A binder for this site on the DUF5655 domain-containing protein from Actinomycetota had to cover a mixed surface of β-strands and loops, where methionine, isoleucine and valine side chains lay among hydroxyl groups and positive charges. The chemical problem was to bury the nonpolar part without stranding the polar groups around it. All structures and changes in binding described here were computed, and none was checked by experiment.

Target sequence: MSVEDYLATAPEHERPVAAALIAHAAGLEEAVVEPVSVGLILKRRSTFVMARTMTRWVSLGISLPRVVADPAPDRKVQQYSSTYHHVWNVRTVDDLLPLLGLVDEAYEADA

Starting sequence of the 64-residue minibinder: GKVSKEDKEYMERVIRAIVKIGKKKGMKDIDIPARVMVGLEDLPPTEEHQDAGDEIFNRVLKEV

Predicted structure:
């Protein structure tokens, strides 16, 4: 499935958020966007972002080498080895914008 | 909503299979959650199911 096909079939509430995330990832030279049945996965050396379609939001998971308190994650931070998986509930593009710096940080950490 | 016993048992089976295969193939622990997310696609996308899945995953990851 291509990203274009994914966006064409995405739920209305997700489509603007997904489009913005995909557009941002296009500027990350080594990032690969992988559409899956329930959302989007961003990969470099490993998975650094997981976006899962929920009923009324996107559950945006970002894997970082530190614990982030601001913006406050919406779910308990999960530690996987030396990496911390954070989740934010993203309803609009405005909710996504302050997280894009963290997406960049996760991408850079996954060198 | 609550997560049914049947859904928890299904999660247990799927998560164990995915973690076992992922570790056998040498996947980094941070890549396995993405496979679990897809593997549980048939379950309702609720916070309660996410919580149950996270609890099961963290336990299984340490056991396998």
């Amino acid at each position: 499935m291509s990203v274009e096909d994914y966006l064409a079939t995405a739920p209305e509430h997700e489509r603007p958020v997904a489009a913005a995330l995909i557009a941002h990832a296009a500027g990350l030279e080594e990032a690969v966007v992988e559409p899956v049945s329930v959302g989007l996965i961003l990969k470099r050396r490993s998975t650094f972002v997981m976006a899962r379609t929920m009923t009324r939001w996107v559950s945006l998971g970002i894997s970082l080498p530190r614990v982030v308190a601001d913006p406050a994650p919406d779910r308990k931070v999960q530690q996987y080895s030396s990496t911390y998986h954070h989740v934010w509930n993203v309803r609009t593009v405005d909710d996504l914008l302050p997280l894009l710096g963290l997406v960049d940080e996760a991408y850079e950490a996954d060198a | 909503g609550k997560v049914s016993k049947e859904d928890k048992e299904y999660m247990e089976r799927v998560i164990r299979a995915i973690v076992k295969i992922g570790k056998k193939k040498g996947m980094k622990d941070i890549d396995i959650p993405a496979r679990v997310m897809v593997g549980l696609e048939d379950l309702p996308p609720t916070e309660e199911h996410q919580d149950a899945g996270d609890e099961i995953f963290n336990r299984v990851l340490k056991e396998v």

Each variant was compared with the working design, the best sequence up to that point. Substituted residues always belong to the binder.

The first variant had proline in place of Ser4, a loop residue with no lasting target contact. Its complex was predicted to form about as readily as before, and the substitution was not kept. Proline made no lasting contact either.

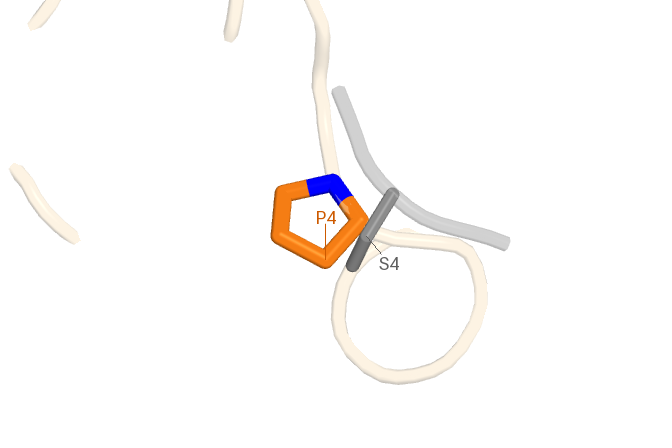
Proline in place of Ser4, with the old side chain gray and the new one orange; target residues, blue in the close-ups, are too distant to appear. Only one of the repeated predictions is pictured each time, with dashes for its possible hydrogen bonds; the description keeps to bonds found in a majority of the models.

The next variant had serine in place of both Ala34 and Asp51. Ala34, in helix 2, rested against target Ile41 and Met50, while Asp51, in helix 3, formed a salt bridge with target Arg75. Modeling suggested that the binder lost affinity, and the pair was discarded. Ser34 retained only Ile41, Ser51 scarcely reached Arg75, and binder Gln50 lost a hydrogen bond to that arginine. Either a hydroxyl on a nonpolar patch or the missing charge could have been responsible.

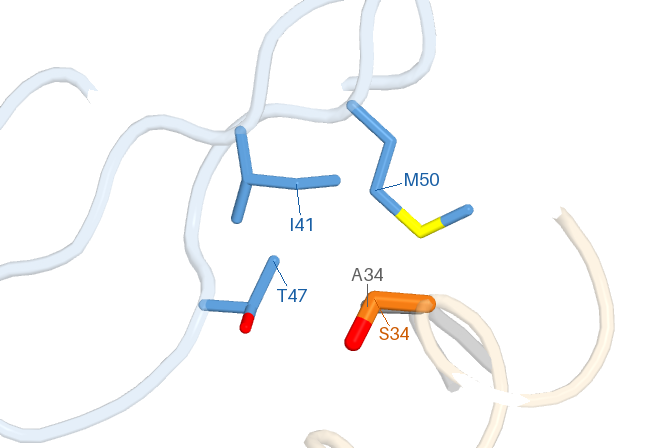
Serine in place of Ala34, with target Ile41, Thr47 and Met50.

Glutamine in place of Asp51 then altered the salt-bridging position alone. Put simply, the binder was expected to stick less tightly, and aspartate stayed. Gln51 only grazed target Arg75, and binder Asn58 lost its hydrogen bond to target Gln78. A neutral amide apparently could not stand in for the carboxylate.

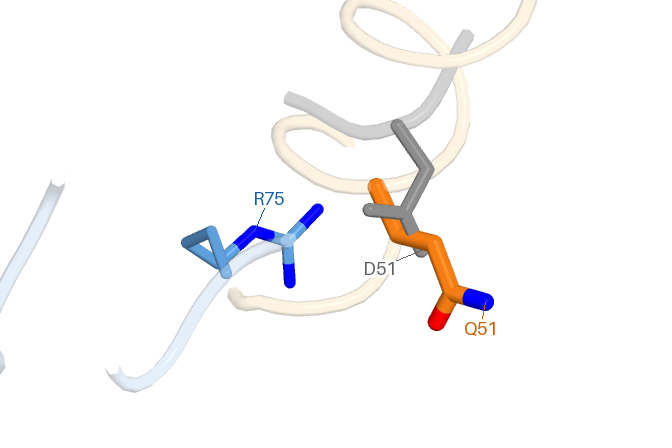
Glutamine in place of Asp51, with target Arg75.

Asparagine in place of Asp29 was combined with valine in place of Glu41. Asp29, in helix 2, brushed target Tyr80, and Glu41, in the following loop, hydrogen-bonded to target Ser37. Predicted binding dropped sharply, and neither was kept. Asn29 settled against Tyr80 and Val41 against target Val38, but the Ser37 bond was gone. That loss was a plausible cause, although the variant also removed two negative charges facing a largely basic site.

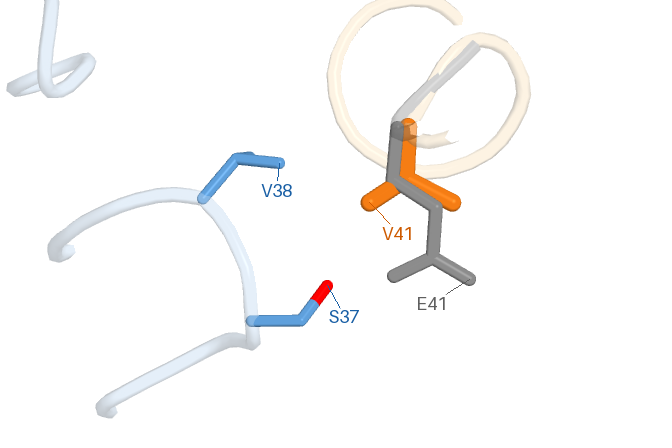
Valine in place of Glu41, with target Ser37 and Val38.

Proline in place of Lys2 changed a loop position that had no persistent partner on the target. The complex was predicted to form about as readily, so lysine remained. Pro2 likewise stayed clear of the interface.

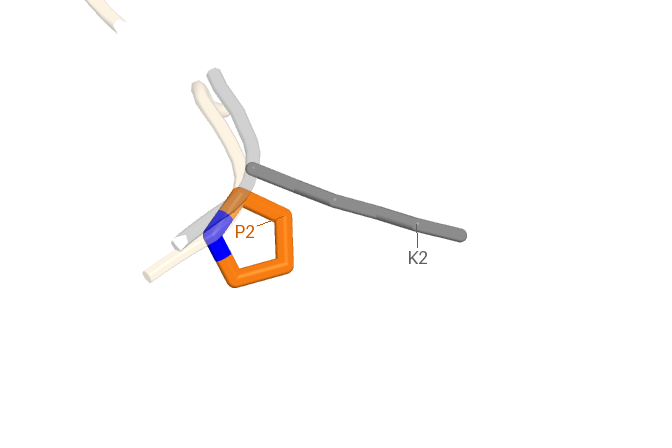
Proline in place of Lys2, with no target residue near enough to show.

Methionine in place of Pro45 altered the loop before helix 3, where proline lay against target Met54. Modeling suggested a loss of affinity, and proline was retained. Met45 actually reached further, touching target Val38, Arg52 and Met54 and making a backbone hydrogen bond with Thr55. These contacts did not explain the loss; proline may have been useful for stiffening the loop.

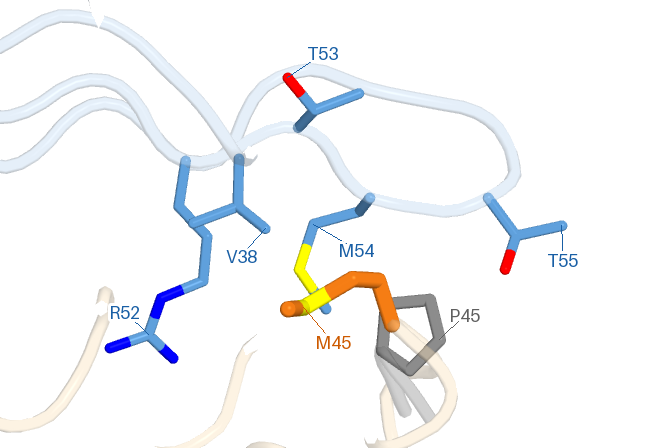
Methionine in place of Pro45, with target Val38, Arg52, Met54 and Thr55.

Phenylalanine in place of Leu61 enlarged a helix 3 residue that only skimmed target Tyr80. This binder was expected to stick more tightly, and it became the working design. Phe61 had no stable target contact, so direct interactions did not account for the gain. Better packing within the binder was one possibility.

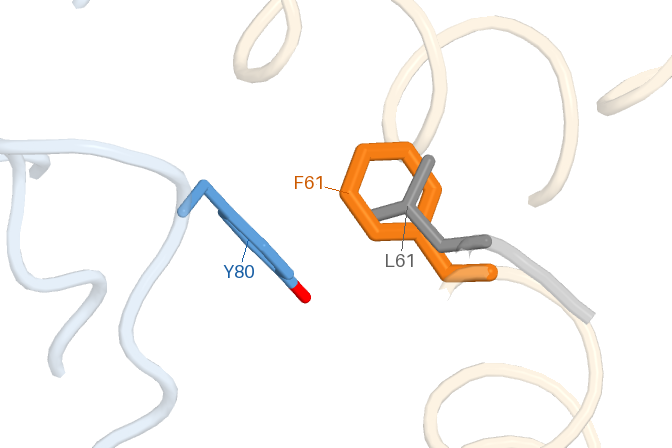
Phenylalanine in place of Leu61, with target Tyr80.

Proline in place of the noncontacting Lys2 returned, together with lysine in place of Arg35, a helix 2 residue near the similarly charged target Lys43. Computed binding stayed about level, and the pair was not adopted. Neither new residue held a contact with the target, so escaping the nearby positive charge brought no evident benefit.

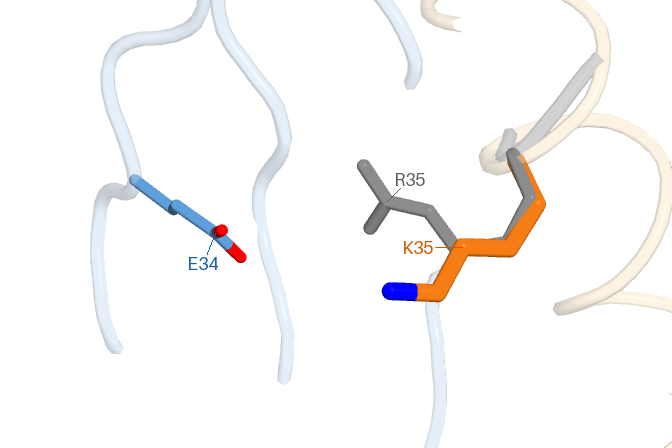
Lysine in place of Arg35, with target Glu34.

Proline in place of Ser4, still away from the target, was tried again, now alongside Phe61. The complex was predicted to form about as readily, and serine stayed. Pro4 found no partner, and binder Asp29 lost contact with target Ser81 at no apparent cost.

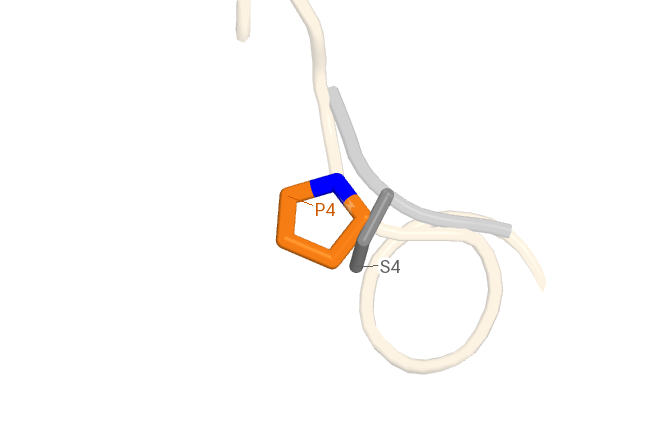
Proline in place of Ser4, with no target residue within drawing range.

Alanine in place of Asp51 shortened the salt-bridge partner of target Arg75 to a methyl group. Modeling suggested that the binder lost affinity, and the variant was set aside. Ala51 hardly met the arginine. Serine, glutamine and alanine differed in size and polarity but were all neutral, which pointed to a need for charge here.

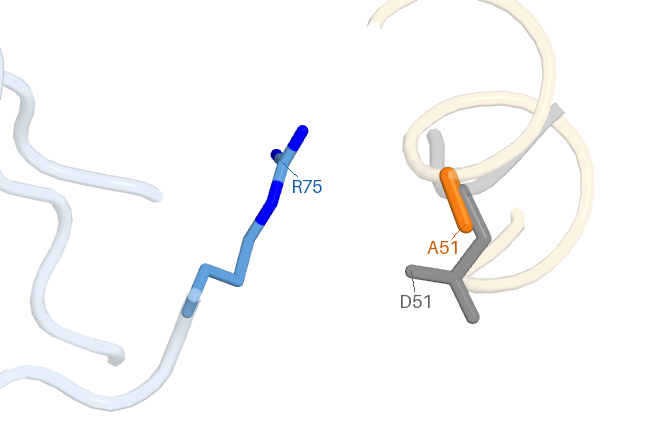
Alanine in place of Asp51, with target Arg75.

Leucine in place of Asp31 was paired with glutamate in place of Gln50. Asp31, in helix 2, touched target Ser46 and hydrogen-bonded to the side chain and backbone of Thr47. Gln50, in helix 3, lay against target Met54 and Arg75 and hydrogen-bonded to Ser59 and Arg75. The binder was expected to stick far less tightly, and both substitutions were rejected. No reliable binding arrangement emerged, so new contacts could not be assigned. Leucine's side chain cannot hydrogen-bond and glutamate lacks glutamine's donor group, so either site might have been disrupted.

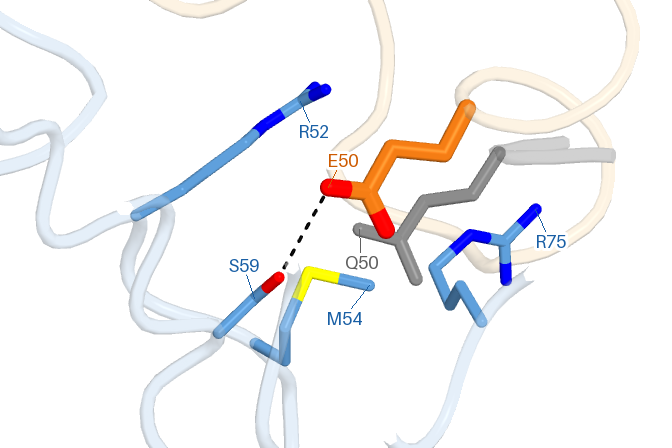
Glutamate in place of Gln50, with target Arg52, Met54, Ser59 and Arg75.

The same two hydrogen-bonding positions next received asparagine in place of Asp31 and tyrosine in place of Gln50. Predicted binding dropped steeply, and the working design stood. Again the binder could not be placed with confidence. Asparagine preserved aspartate's shape without its charge, while tyrosine added considerable bulk, and their effects could not be separated.

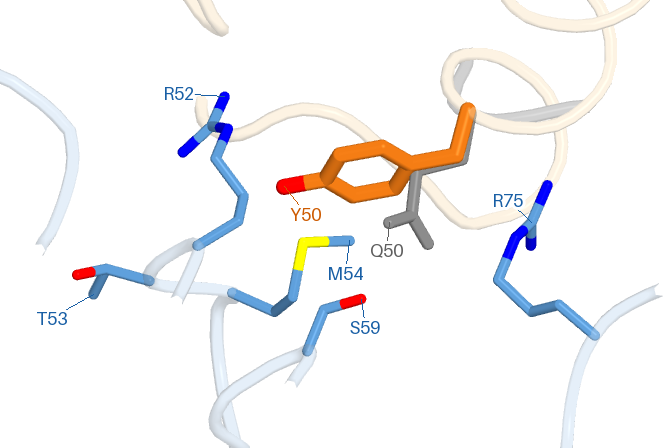
Tyrosine in place of Gln50, overlaid on the earlier design's pose, with target Arg52, Met54, Ser59 and Arg75.

Glutamate in place of Lys20, a helix 1 residue off the interface, accompanied leucine in place of Pro33, which sat in helix 2 against target Met50 and Tyr80. The complex was predicted to form more readily, and both substitutions joined Phe61 in the working design. Glu20 made no lasting contact, while Leu33 kept proline's partners and added target His85. Nearby, binder Lys28 met target Ser46, binder Ile30 moved from Ser46 to target Thr47 and His85, and binder Asp29 lost its packing against target Ser81. Leucine probably filled this patch better and suited the helix, though the charge reversal at position 20 may also have contributed.

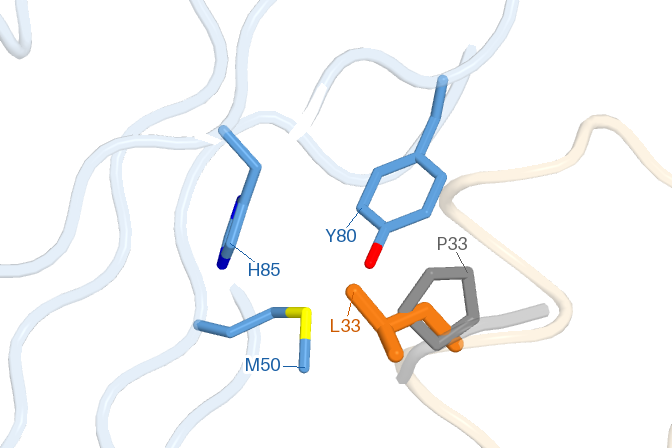
Leucine in place of Pro33, with target Met50, Tyr80 and His85.

Another variant had tyrosine in place of both Leu40 and Gln50. Leu40, in helix 2, only grazed target Arg52, whereas Gln50 still hydrogen-bonded to target Ser59 and Arg75. Modeling suggested a large loss of affinity, and neither was kept. Tyr40 leaned on Arg52 and hydrogen-bonded to it, Tyr50 touched target Arg52, Met54, Ser59 and Arg75, and binder Glu47 gained a salt bridge to Arg75. These additions may have failed to repay the loss of glutamine's hydrogen bonds, though Tyr40 could have carried its own cost.

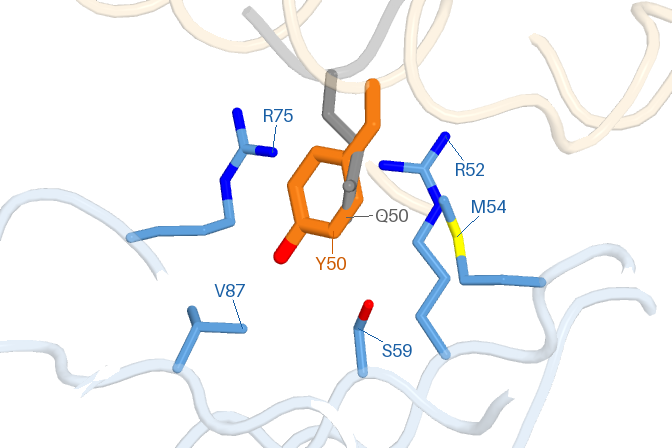
Tyrosine in place of Gln50, with target Arg52, Met54, Ser59, Arg75 and Val87.

Threonine in place of Pro45 came with alanine in place of Gln50; both original residues touched target Met54, and Gln50 also bonded to Ser59 and Arg75. The binder was expected to stick less tightly, and the pair was dropped. Thr45 preserved the Met54 contact, but Ala50 offered only a backbone hydrogen bond to Arg75. Loss of the amide, a looser loop, or both would fit the earlier variants.

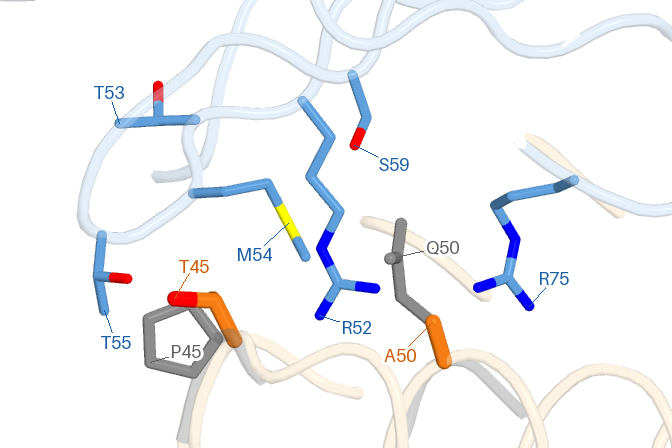
Threonine in place of Pro45 and alanine in place of Gln50, with target Met54, Ser59 and Arg75.

Aspartate in place of Glu41, the partner of target Ser37, was combined with valine in place of Leu43, a loop residue just within reach of target Arg52. Computed binding stayed about level, and the working design was unchanged. Asp41 kept the Ser37 hydrogen bond and Val43 remained marginal, suggesting that a shorter carboxylate sufficed.

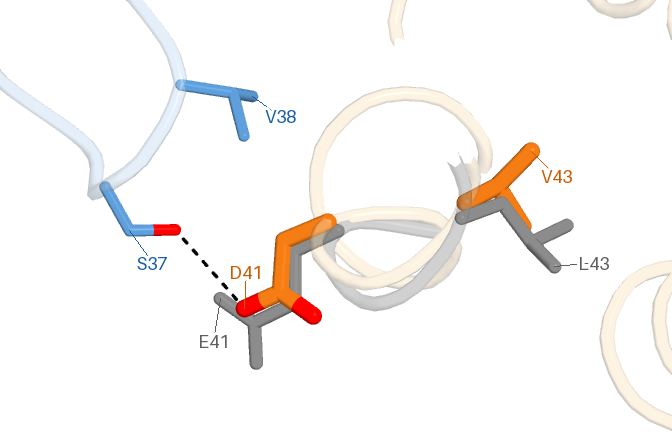
Aspartate in place of Glu41 and valine in place of Leu43, with target Ser37 and Val38.

Lysine in place of Glu47 and glutamine in place of Asp54 altered helix 3, where Glu47 rested on target Trp57 and Asp54 formed a salt bridge with target Arg75. The complex was predicted to form about as readily, and the pair was not carried forward. Lys47 only brushed target Met54 and Arg75. Gln54 turned to touch target Gln78 and hydrogen-bond to Tyr80, while binder Asn58 lost its own bond to Tyr80. The new contacts may have offset the lost salt bridge.

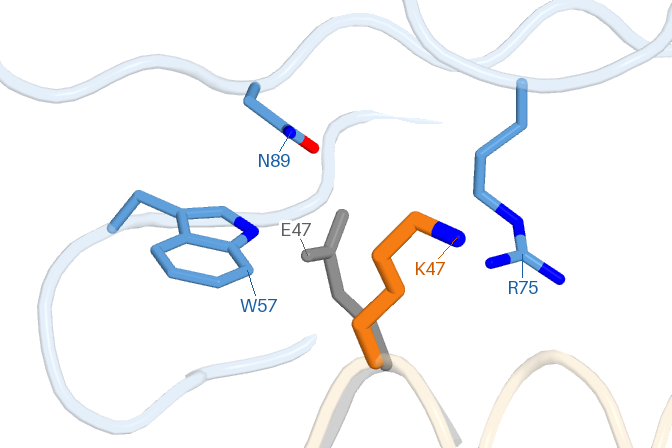
Lysine in place of Glu47, with target Trp57, Arg75 and Asn89.

The best design overall carried glutamate in place of Lys20, leucine in place of Pro33 and phenylalanine in place of Leu61. It was predicted to bind far better than the starting design, through a confidently modeled interface.

Final sequence: GKVSKEDKEYMERVIRAIVEIGKKKGMKDIDILARVMVGLEDLPPTEEHQDAGDEIFNRVFKEV

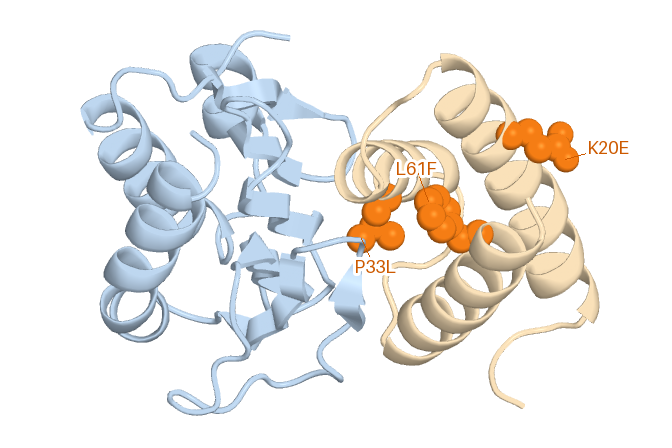
The final complex, with the target pale blue, the binder pale orange and the side chains that differ from the start as orange spheres.

The predictions favored a nonpolar face on binder helix 2, with Leu33, Ala34 and Met37 covering target Met50 and its neighbors, bordered by matched polar groups. The clearest preference was for Asp51 opposite target Arg75, whereas binder Asp54 appeared more replaceable. Paired substitutions also supported keeping Asp31 against target Thr47, the Gln50 amide between target Ser59 and Arg75, and a carboxylate at position 41 for target Ser37. Pro45 and Phe61 were preferred for reasons their contacts did not reveal, while proline at position 2 or 4 made little difference. The predictions argued against neutralizing position 51, replacing the loop proline, or trading established hydrogen bonds for larger side chains that simply touched more of the target.